The target was HbO, a bacterial hemoglobin-like protein. Its binding site was a mostly helical surface, made up of a long helix near the C-terminus, a stretch of helices and loops from the middle of the chain, and the N-terminal segment.

Target sequence: MTQTPYDYIGEEKLHELVDVFYSHVSVHEELAPLFPADLSETARKQKQFLTQFLGGPMLYTEEHGHPMLRARHMPFVITPQQAENWLSCMKQAMDDVNLSGDIREYILERLTMTAHHMVNHP

Starting design, a 93-residue minibinder: SAAERLANYYADLAHYNAQMLLAKLPMSLKILKKIAKIIDDAMDKLEAVVKEVAAGGSEKEAEKKFKKIFEDFKAALQKVIKKNSDIEFKFKN

The two are predicted to dock like this:
């Protein structure tokens, strides 16, 4: 059986990654205003999304329906710089939880695709 | 606009199919970059159609173009599947 990225990193590291990611988002001057002040629900949804995204259980779709990433973000201005800021916070979180090597590069490249998919403003 | 909303619908659908497919294919940066280019090409085409409507083009013709772009996208992904796996992948439409 082909091992998924989710199988490789595991639920505990994925949840830690998400929590640390939002700790960086919460203090990022350009990125924090795009998110609610209380990030607890945001982090919960992101854990569901990334679990599904990396090949784990379909937790996000089971509760929220199919991801409609651009539609959900249409009211917000998302620039290429904001996508880069988002990815920078993710890279810092990966460092903090010691996620490295080929699996990190693979996951980060997939997240780069998603971040660029969200851009809706030059 | 209606064209922008429809383009975003197909963009989300394309992104979803690509990401679900990647979860089932071997973890390979080569495969990932190939699929990323297929997505990028599809997104460029969707944006071009939106610009045509903004310049006075027909919304009905745009809808046909969006659908064709998505069908071509699925065909391109199918070639990647055939080259790299034995899986049967069911596209979300």

Every structure and binding outcome described here was predicted by computation, and none was measured.

In the starting design, the binder's first helix ran from target residues H66 to A71, past T114 and H117, to F53 and R110. Binder M27, in the loop that followed, lay between the target's N-terminal segment and Y106, and the second helix ran back along the target from E105 to M113. Each round altered the incumbent, meaning the best design so far, and was judged against it. All changes were to binder residues.

Round 1 made the change H15T in the first helix, and predicted binding was reduced. The histidine had hydrogen-bonded to target T114 and rested against both T114 and H117. The threonine variant could not be placed reliably, so its contacts were unknown. A short, branched side chain probably could not span the distance that the imidazole ring had covered. H15 was retained.

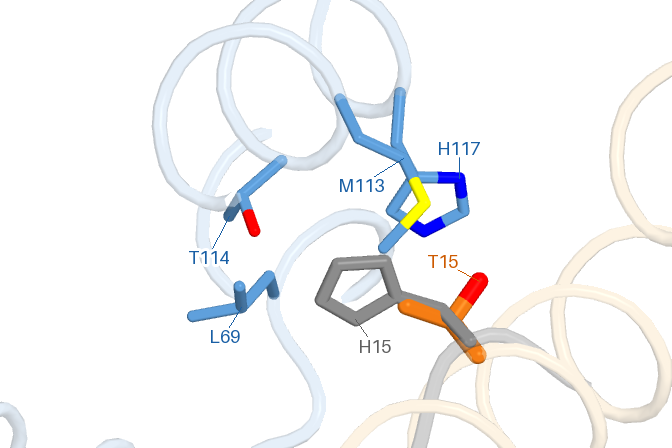
H15T beside target L69, M113, T114 and H117, with the old side chain in gray, the new one in orange and target residues in blue. Only one of the repeated predictions is pictured each time, with dashes for its possible hydrogen bonds; the description keeps to bonds found in a majority of the models.

Round 2 paired M27S in the loop with A36V in the second helix, which reduced predicted binding. M27 had touched target T4, P5, I103 and Y106, whereas serine reached only Y106. Valine met target M113 as alanine had, while binder L32 lost that contact and binder Q19 picked it up, along with new hydrogen bonds. Emptying the largely nonpolar niche around position 27 was a plausible cause, though the two changes were not separated. Neither was kept.

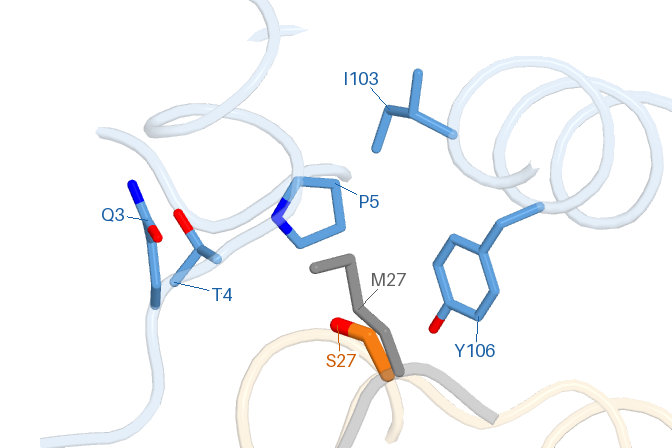
M27S with target Q3, T4, P5, I103 and Y106.

With M27H in round 3, predicted binding was essentially unchanged. Histidine gave up target I103 but stayed against T4, P5 and Y106, and added a hydrogen bond to the backbone of Q3. The ring apparently filled enough of the niche to stand in for methionine. The incumbent kept M27.

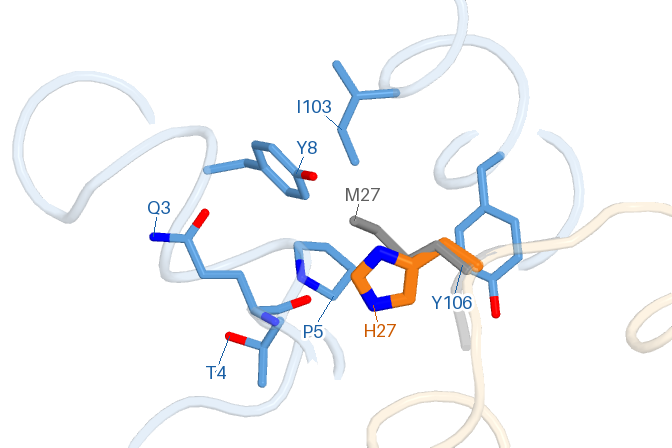
M27H among target Q3, T4, P5, Y8, I103 and Y106.

Round 4, A36G, also left predicted binding about the same. The alanine methyl group had leaned on target M113, which glycine only grazed, and binder K33 formed a salt bridge to target E109. Either the small contact mattered little or the new ion pair offset its loss. The change was not carried forward.

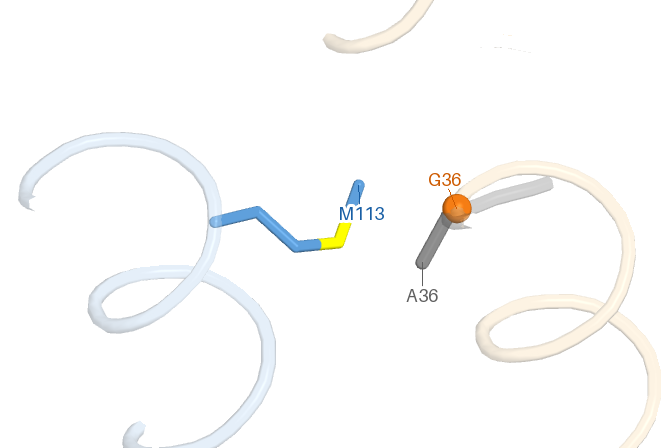
A36G next to target M113.

In round 5, D12G in the first helix and K33R in the second together reduced predicted binding. D12 had nestled against target M68, L69 and R70, hydrogen-bonding to the backbone of L69, R70 and A71 and also to H117. A carboxylate suits such a spot, because backbone NH groups at the start of a helix lack partners within it. Glycine made no lasting contact, and binder N8 and A11 lost interactions with target R70. R33 formed a salt bridge with target E109. Removing the aspartate was the likelier cause, and the starting design remained the incumbent.

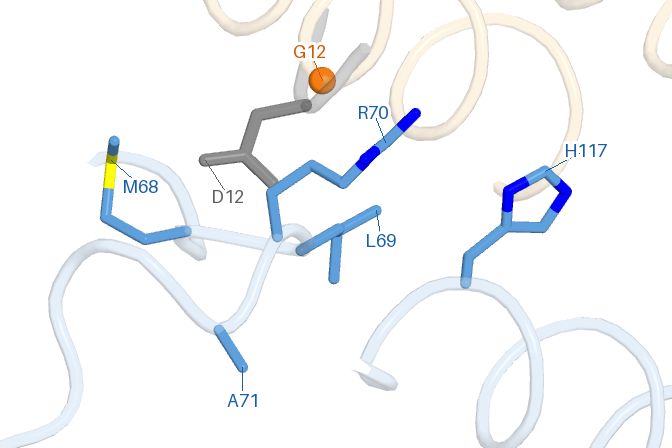
D12G with target M68, L69, R70, A71 and H117.

Round 6 combined Q19V in the first helix with K33R, and predicted binding improved. Glutamine had touched target F53 and hydrogen-bonded to R110; valine kept only the F53 contact, a reasonable match of a nonpolar side chain to an aromatic ring. Where K33 had had no regular partner, arginine formed salt bridges with target E105 and E109, neighbors on one face of their helix. Binder L32 lost contact with target M113. Either change might have supplied the gain, and both entered the incumbent.

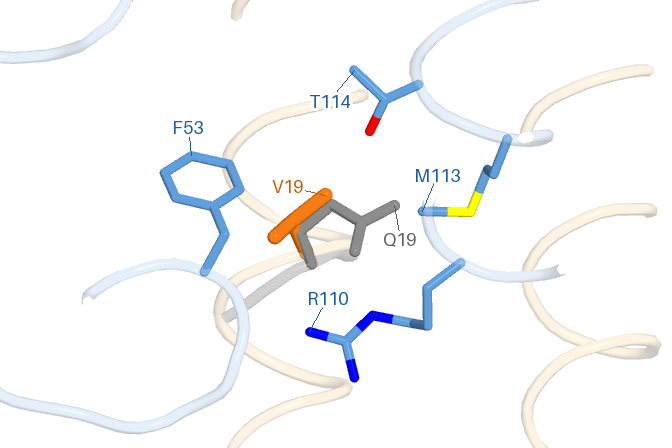
Q19V near target F53, R110, M113 and T114.

Round 7 introduced L22V and R33N, and predicted binding was greatly reduced. L22, late in the first helix, had lain against target R110 and M113, while R33 had paired with the two glutamates. No dependable bound arrangement emerged for the variant. Both side chains became shorter and one lost its charge, so lost packing, lost ion pairing or both could have been responsible. The pair was dropped.

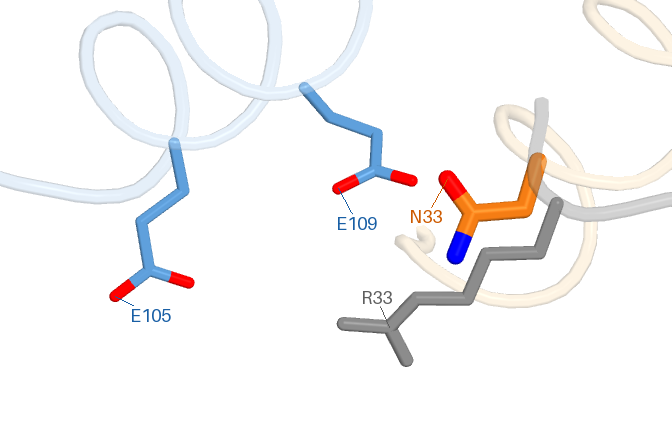
R33N with target E105 and E109.

The single change L29N, in round 8, sharply reduced predicted binding. Near the start of the second helix, leucine had fitted against target E105, Y106 and E109. Asparagine offered only a hydrogen bond to E109. Binder R33 also lost its salt bridge to target E105, and binder A11 its contact with target R70. Despite the nearby charges, this patch seemed to need nonpolar cover for the tyrosine ring and the glutamate stems. L29 stayed.

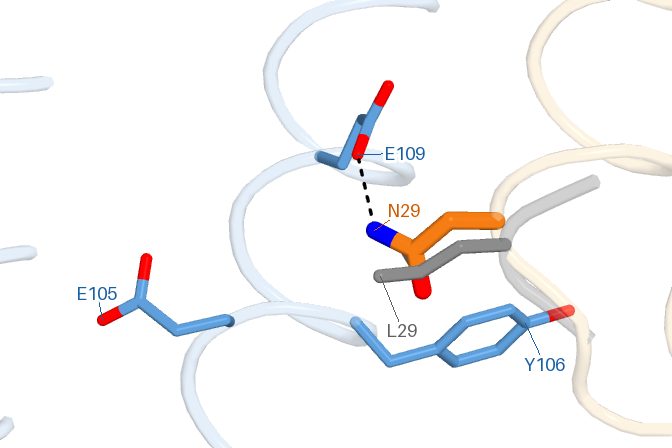
L29N beside target E105, Y106 and E109.

Round 9 brought D12E and Y16I to the first helix, with a large reduction in predicted binding. In the incumbent, D12 had held the target backbone from L69 to A71, and Y16 had lain on target H66 and P67, hydrogen-bonding to H66. The variant's position on the target was too uncertain to assign contacts. Glutamate's extra methylene may have misplaced the carboxylate, or isoleucine may have been a poor substitute for the phenol ring. Both changes were discarded.

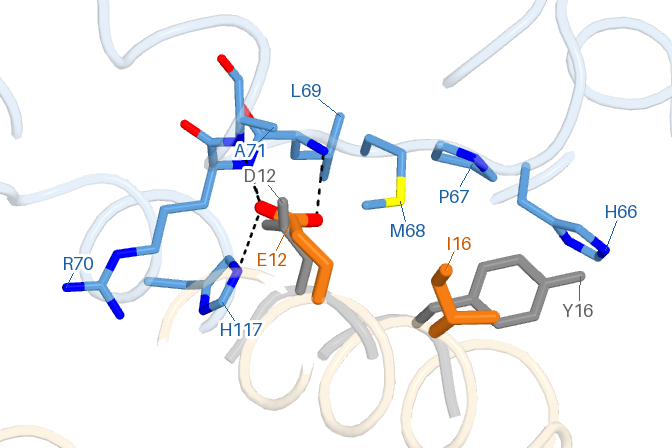
D12E and Y16I with target H66 through A71 and H117.

Round 10 tested D12Y alone. Predicted binding was again greatly reduced, and the complex could not be modelled with confidence. This time the loss belonged to position 12 alone. A bulky, neutral ring presumably could not reproduce the hydrogen bonds that the compact aspartate made to the target backbone and H117. The incumbent stood.

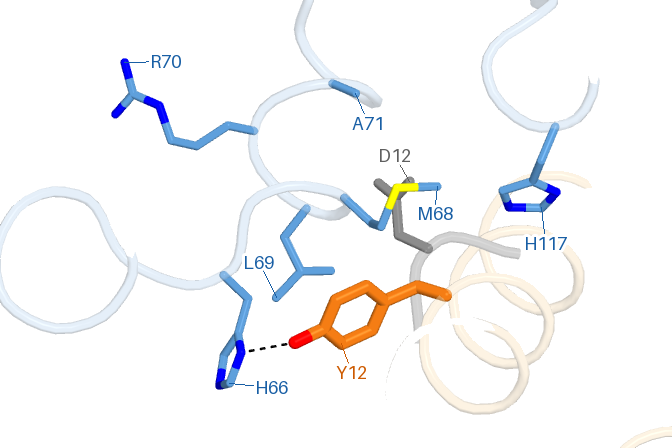
D12Y among target H66, M68, L69, R70, A71 and H117.

In round 11, I39Y in the second helix improved predicted binding. Isoleucine had reached only target M113. Tyrosine kept that contact and extended to H117, both touching it and hydrogen-bonding to it, while binder L22 and A36 ceased to touch M113. The added reach or the polar tip may have helped beside the histidine. Y39 joined the incumbent.

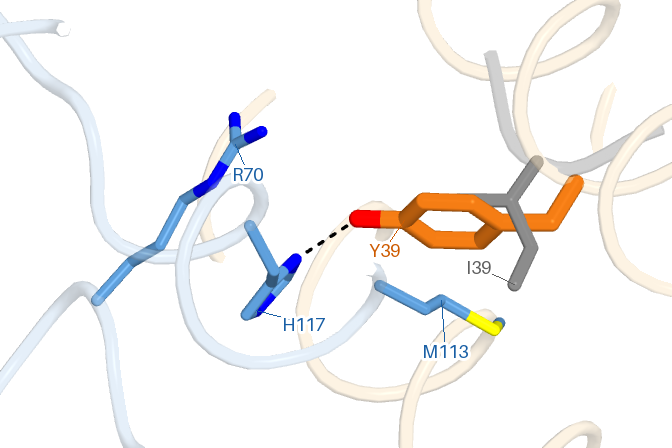
I39Y near target R70, M113 and H117.

Round 12 coupled L25V in the loop with Y39W, and predicted binding was reduced by a wide margin. L25 had only brushed target T2, and valine found no consistent partner. Tryptophan still covered target M113 and H117 but lacked the hydrogen bond. Farther off, binder L29 and R33 both lost their hold on target E105. A branched loop residue or the larger ring might have shifted the second helix, but the effects could not be told apart. Neither change was adopted.

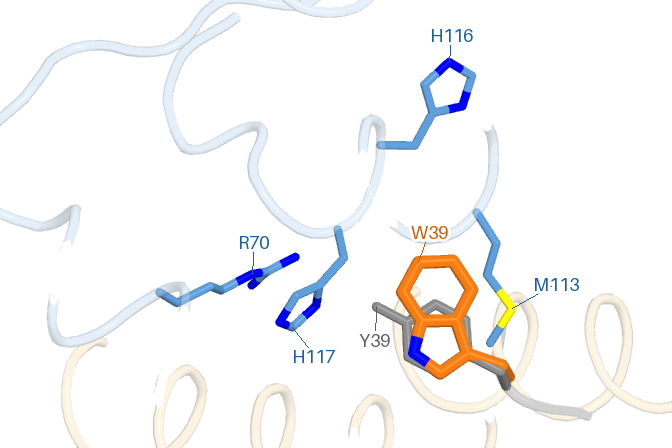
Y39W with target R70, M113, H116 and H117.

Round 13 returned to the loop with M27F, which reduced predicted binding. Phenylalanine kept target I103 and Y106 and reached Y8 and D102, but left T4 and P5. Other contacts shifted too, with binder L22 leaving target R110 and binder V19 meeting it. Serine had also lost T4 and P5, whereas histidine had held them, suggesting that contact with the target's N-terminal segment mattered more than hydrophobicity alone. M27 remained.

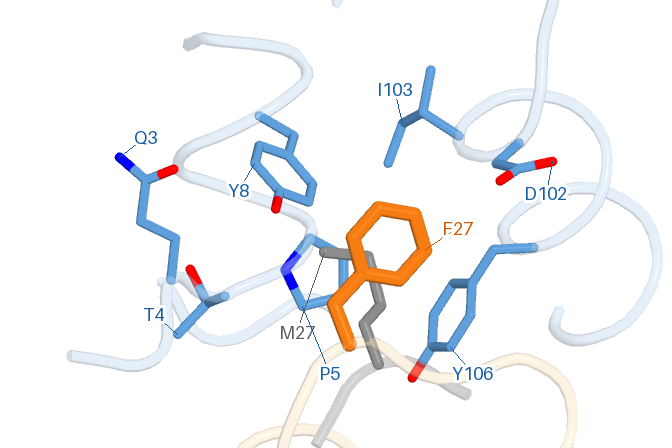
M27F among target T4, P5, Y8, D102, I103 and Y106.

For A23N, at the end of the first helix in round 14, predicted binding was improved. Alanine had made only glancing contact with target T4, F53, G55 and R110. Asparagine settled against G55 and hydrogen-bonded to the F53 backbone and to R110. An amide can both donate and accept hydrogen bonds, which probably suited this gap and outweighed the contacts that binder Y16 and M20 lost around target Q52 and F53. N23 was carried forward.

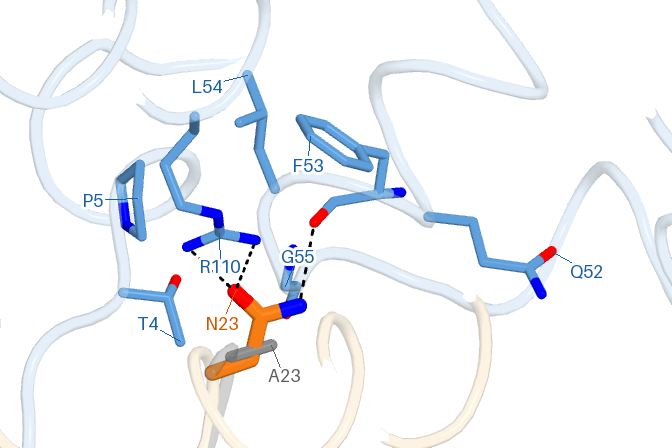
A23N beside target T4, Q52, F53, G55 and R110.

Round 15 tried Y39S, and predicted binding was roughly unchanged. Serine lost the tyrosine's contacts with target M113 and H117, but binder L22 and A36 returned to M113, and binder N8 hydrogen-bonded to target R70 as binder A11 left it. These adjustments may have compensated. The tyrosine's contacts were thus dispensable in this background and did not fully explain its earlier benefit. The incumbent kept Y39.

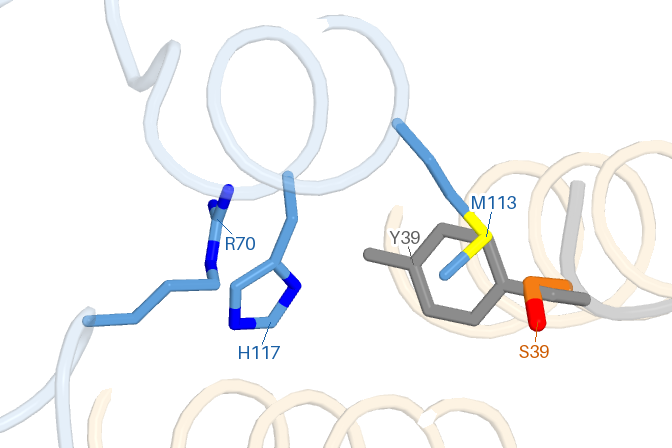
Y39S with target R70, M113 and H117.

Round 16 put D12W and L22Y into the first helix, and predicted binding was strongly reduced. Tryptophan touched only target M68 and made none of the aspartate's hydrogen bonds. Binder N8 and A11 came away from target R70, and binder Y16 from target P67. Y22 kept leucine's contact with target R110 and added M113, so the evidence pointed toward position 12 without isolating it. Both changes were set aside.

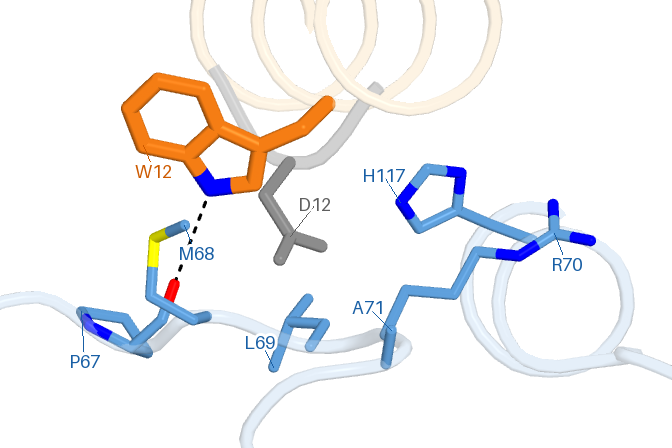
D12W near target P67 through A71 and H117.

In round 17, A11E in the first helix made no appreciable difference to predicted binding. Glutamate preserved alanine's contact with target R70 and added a salt bridge, while binder N8 and E47 also engaged that arginine. The extra contacts brought no evident gain, perhaps because exposed ion pairs compete with water. A11 was retained.

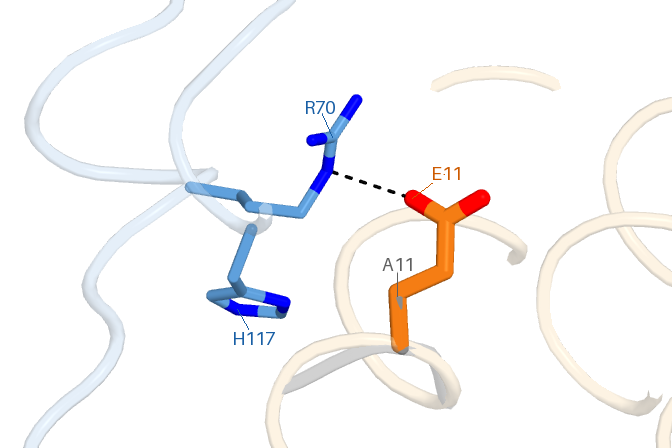
A11E with target R70 and H117.

The best design overall was the incumbent from round 14, carrying Q19V, A23N, K33R and I39Y. Its predicted binding was greatly improved over the start, and its interface was modelled with confidence.

Final sequence: SAAERLANYYADLAHYNAVMLLNKLPMSLKILRKIAKIYDDAMDKLEAVVKEVAAGGSEKEAEKKFKKIFEDFKAALQKVIKKNSDIEFKFKN

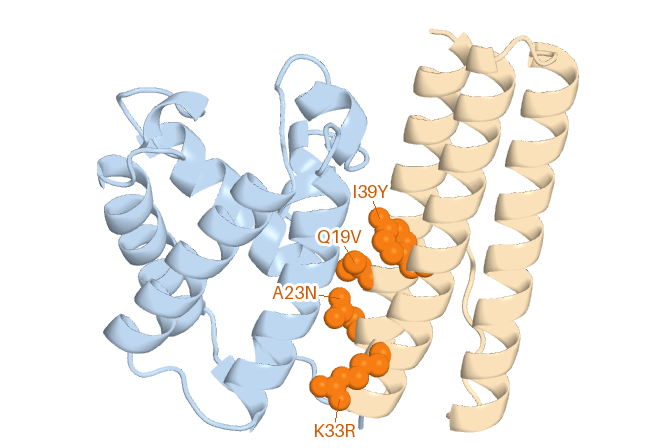
The whole final complex, with the target in pale blue, the binder in pale orange and side chains that differ from the start as orange spheres.

The predictions most clearly favored an aspartate at binder position 12, facing the target's L69 to A71 backbone and H117, and a leucine at 29, covering target E105, Y106 and E109. They also favored histidine at 15 against target T114 and H117, asparagine at 23 between target F53 and R110, and a side chain at 27 that reached target T4, P5 and Y106, as methionine and histidine did. Valine at 19, on target F53, and arginine at 33, by target E109, were supported as a pair. Tyrosine was preferred to isoleucine at 39, although serine later did about as well, and there was room for glutamate at 11 or glycine at 36.

The predictions disfavored every variant that replaced D12, along with a small polar residue at 29, threonine at 15 and phenylalanine at 27. Changes to binder Y16, L22 and L25 appeared only in pairs that fared much worse, so those positions called for caution, though their individual needs remained unresolved.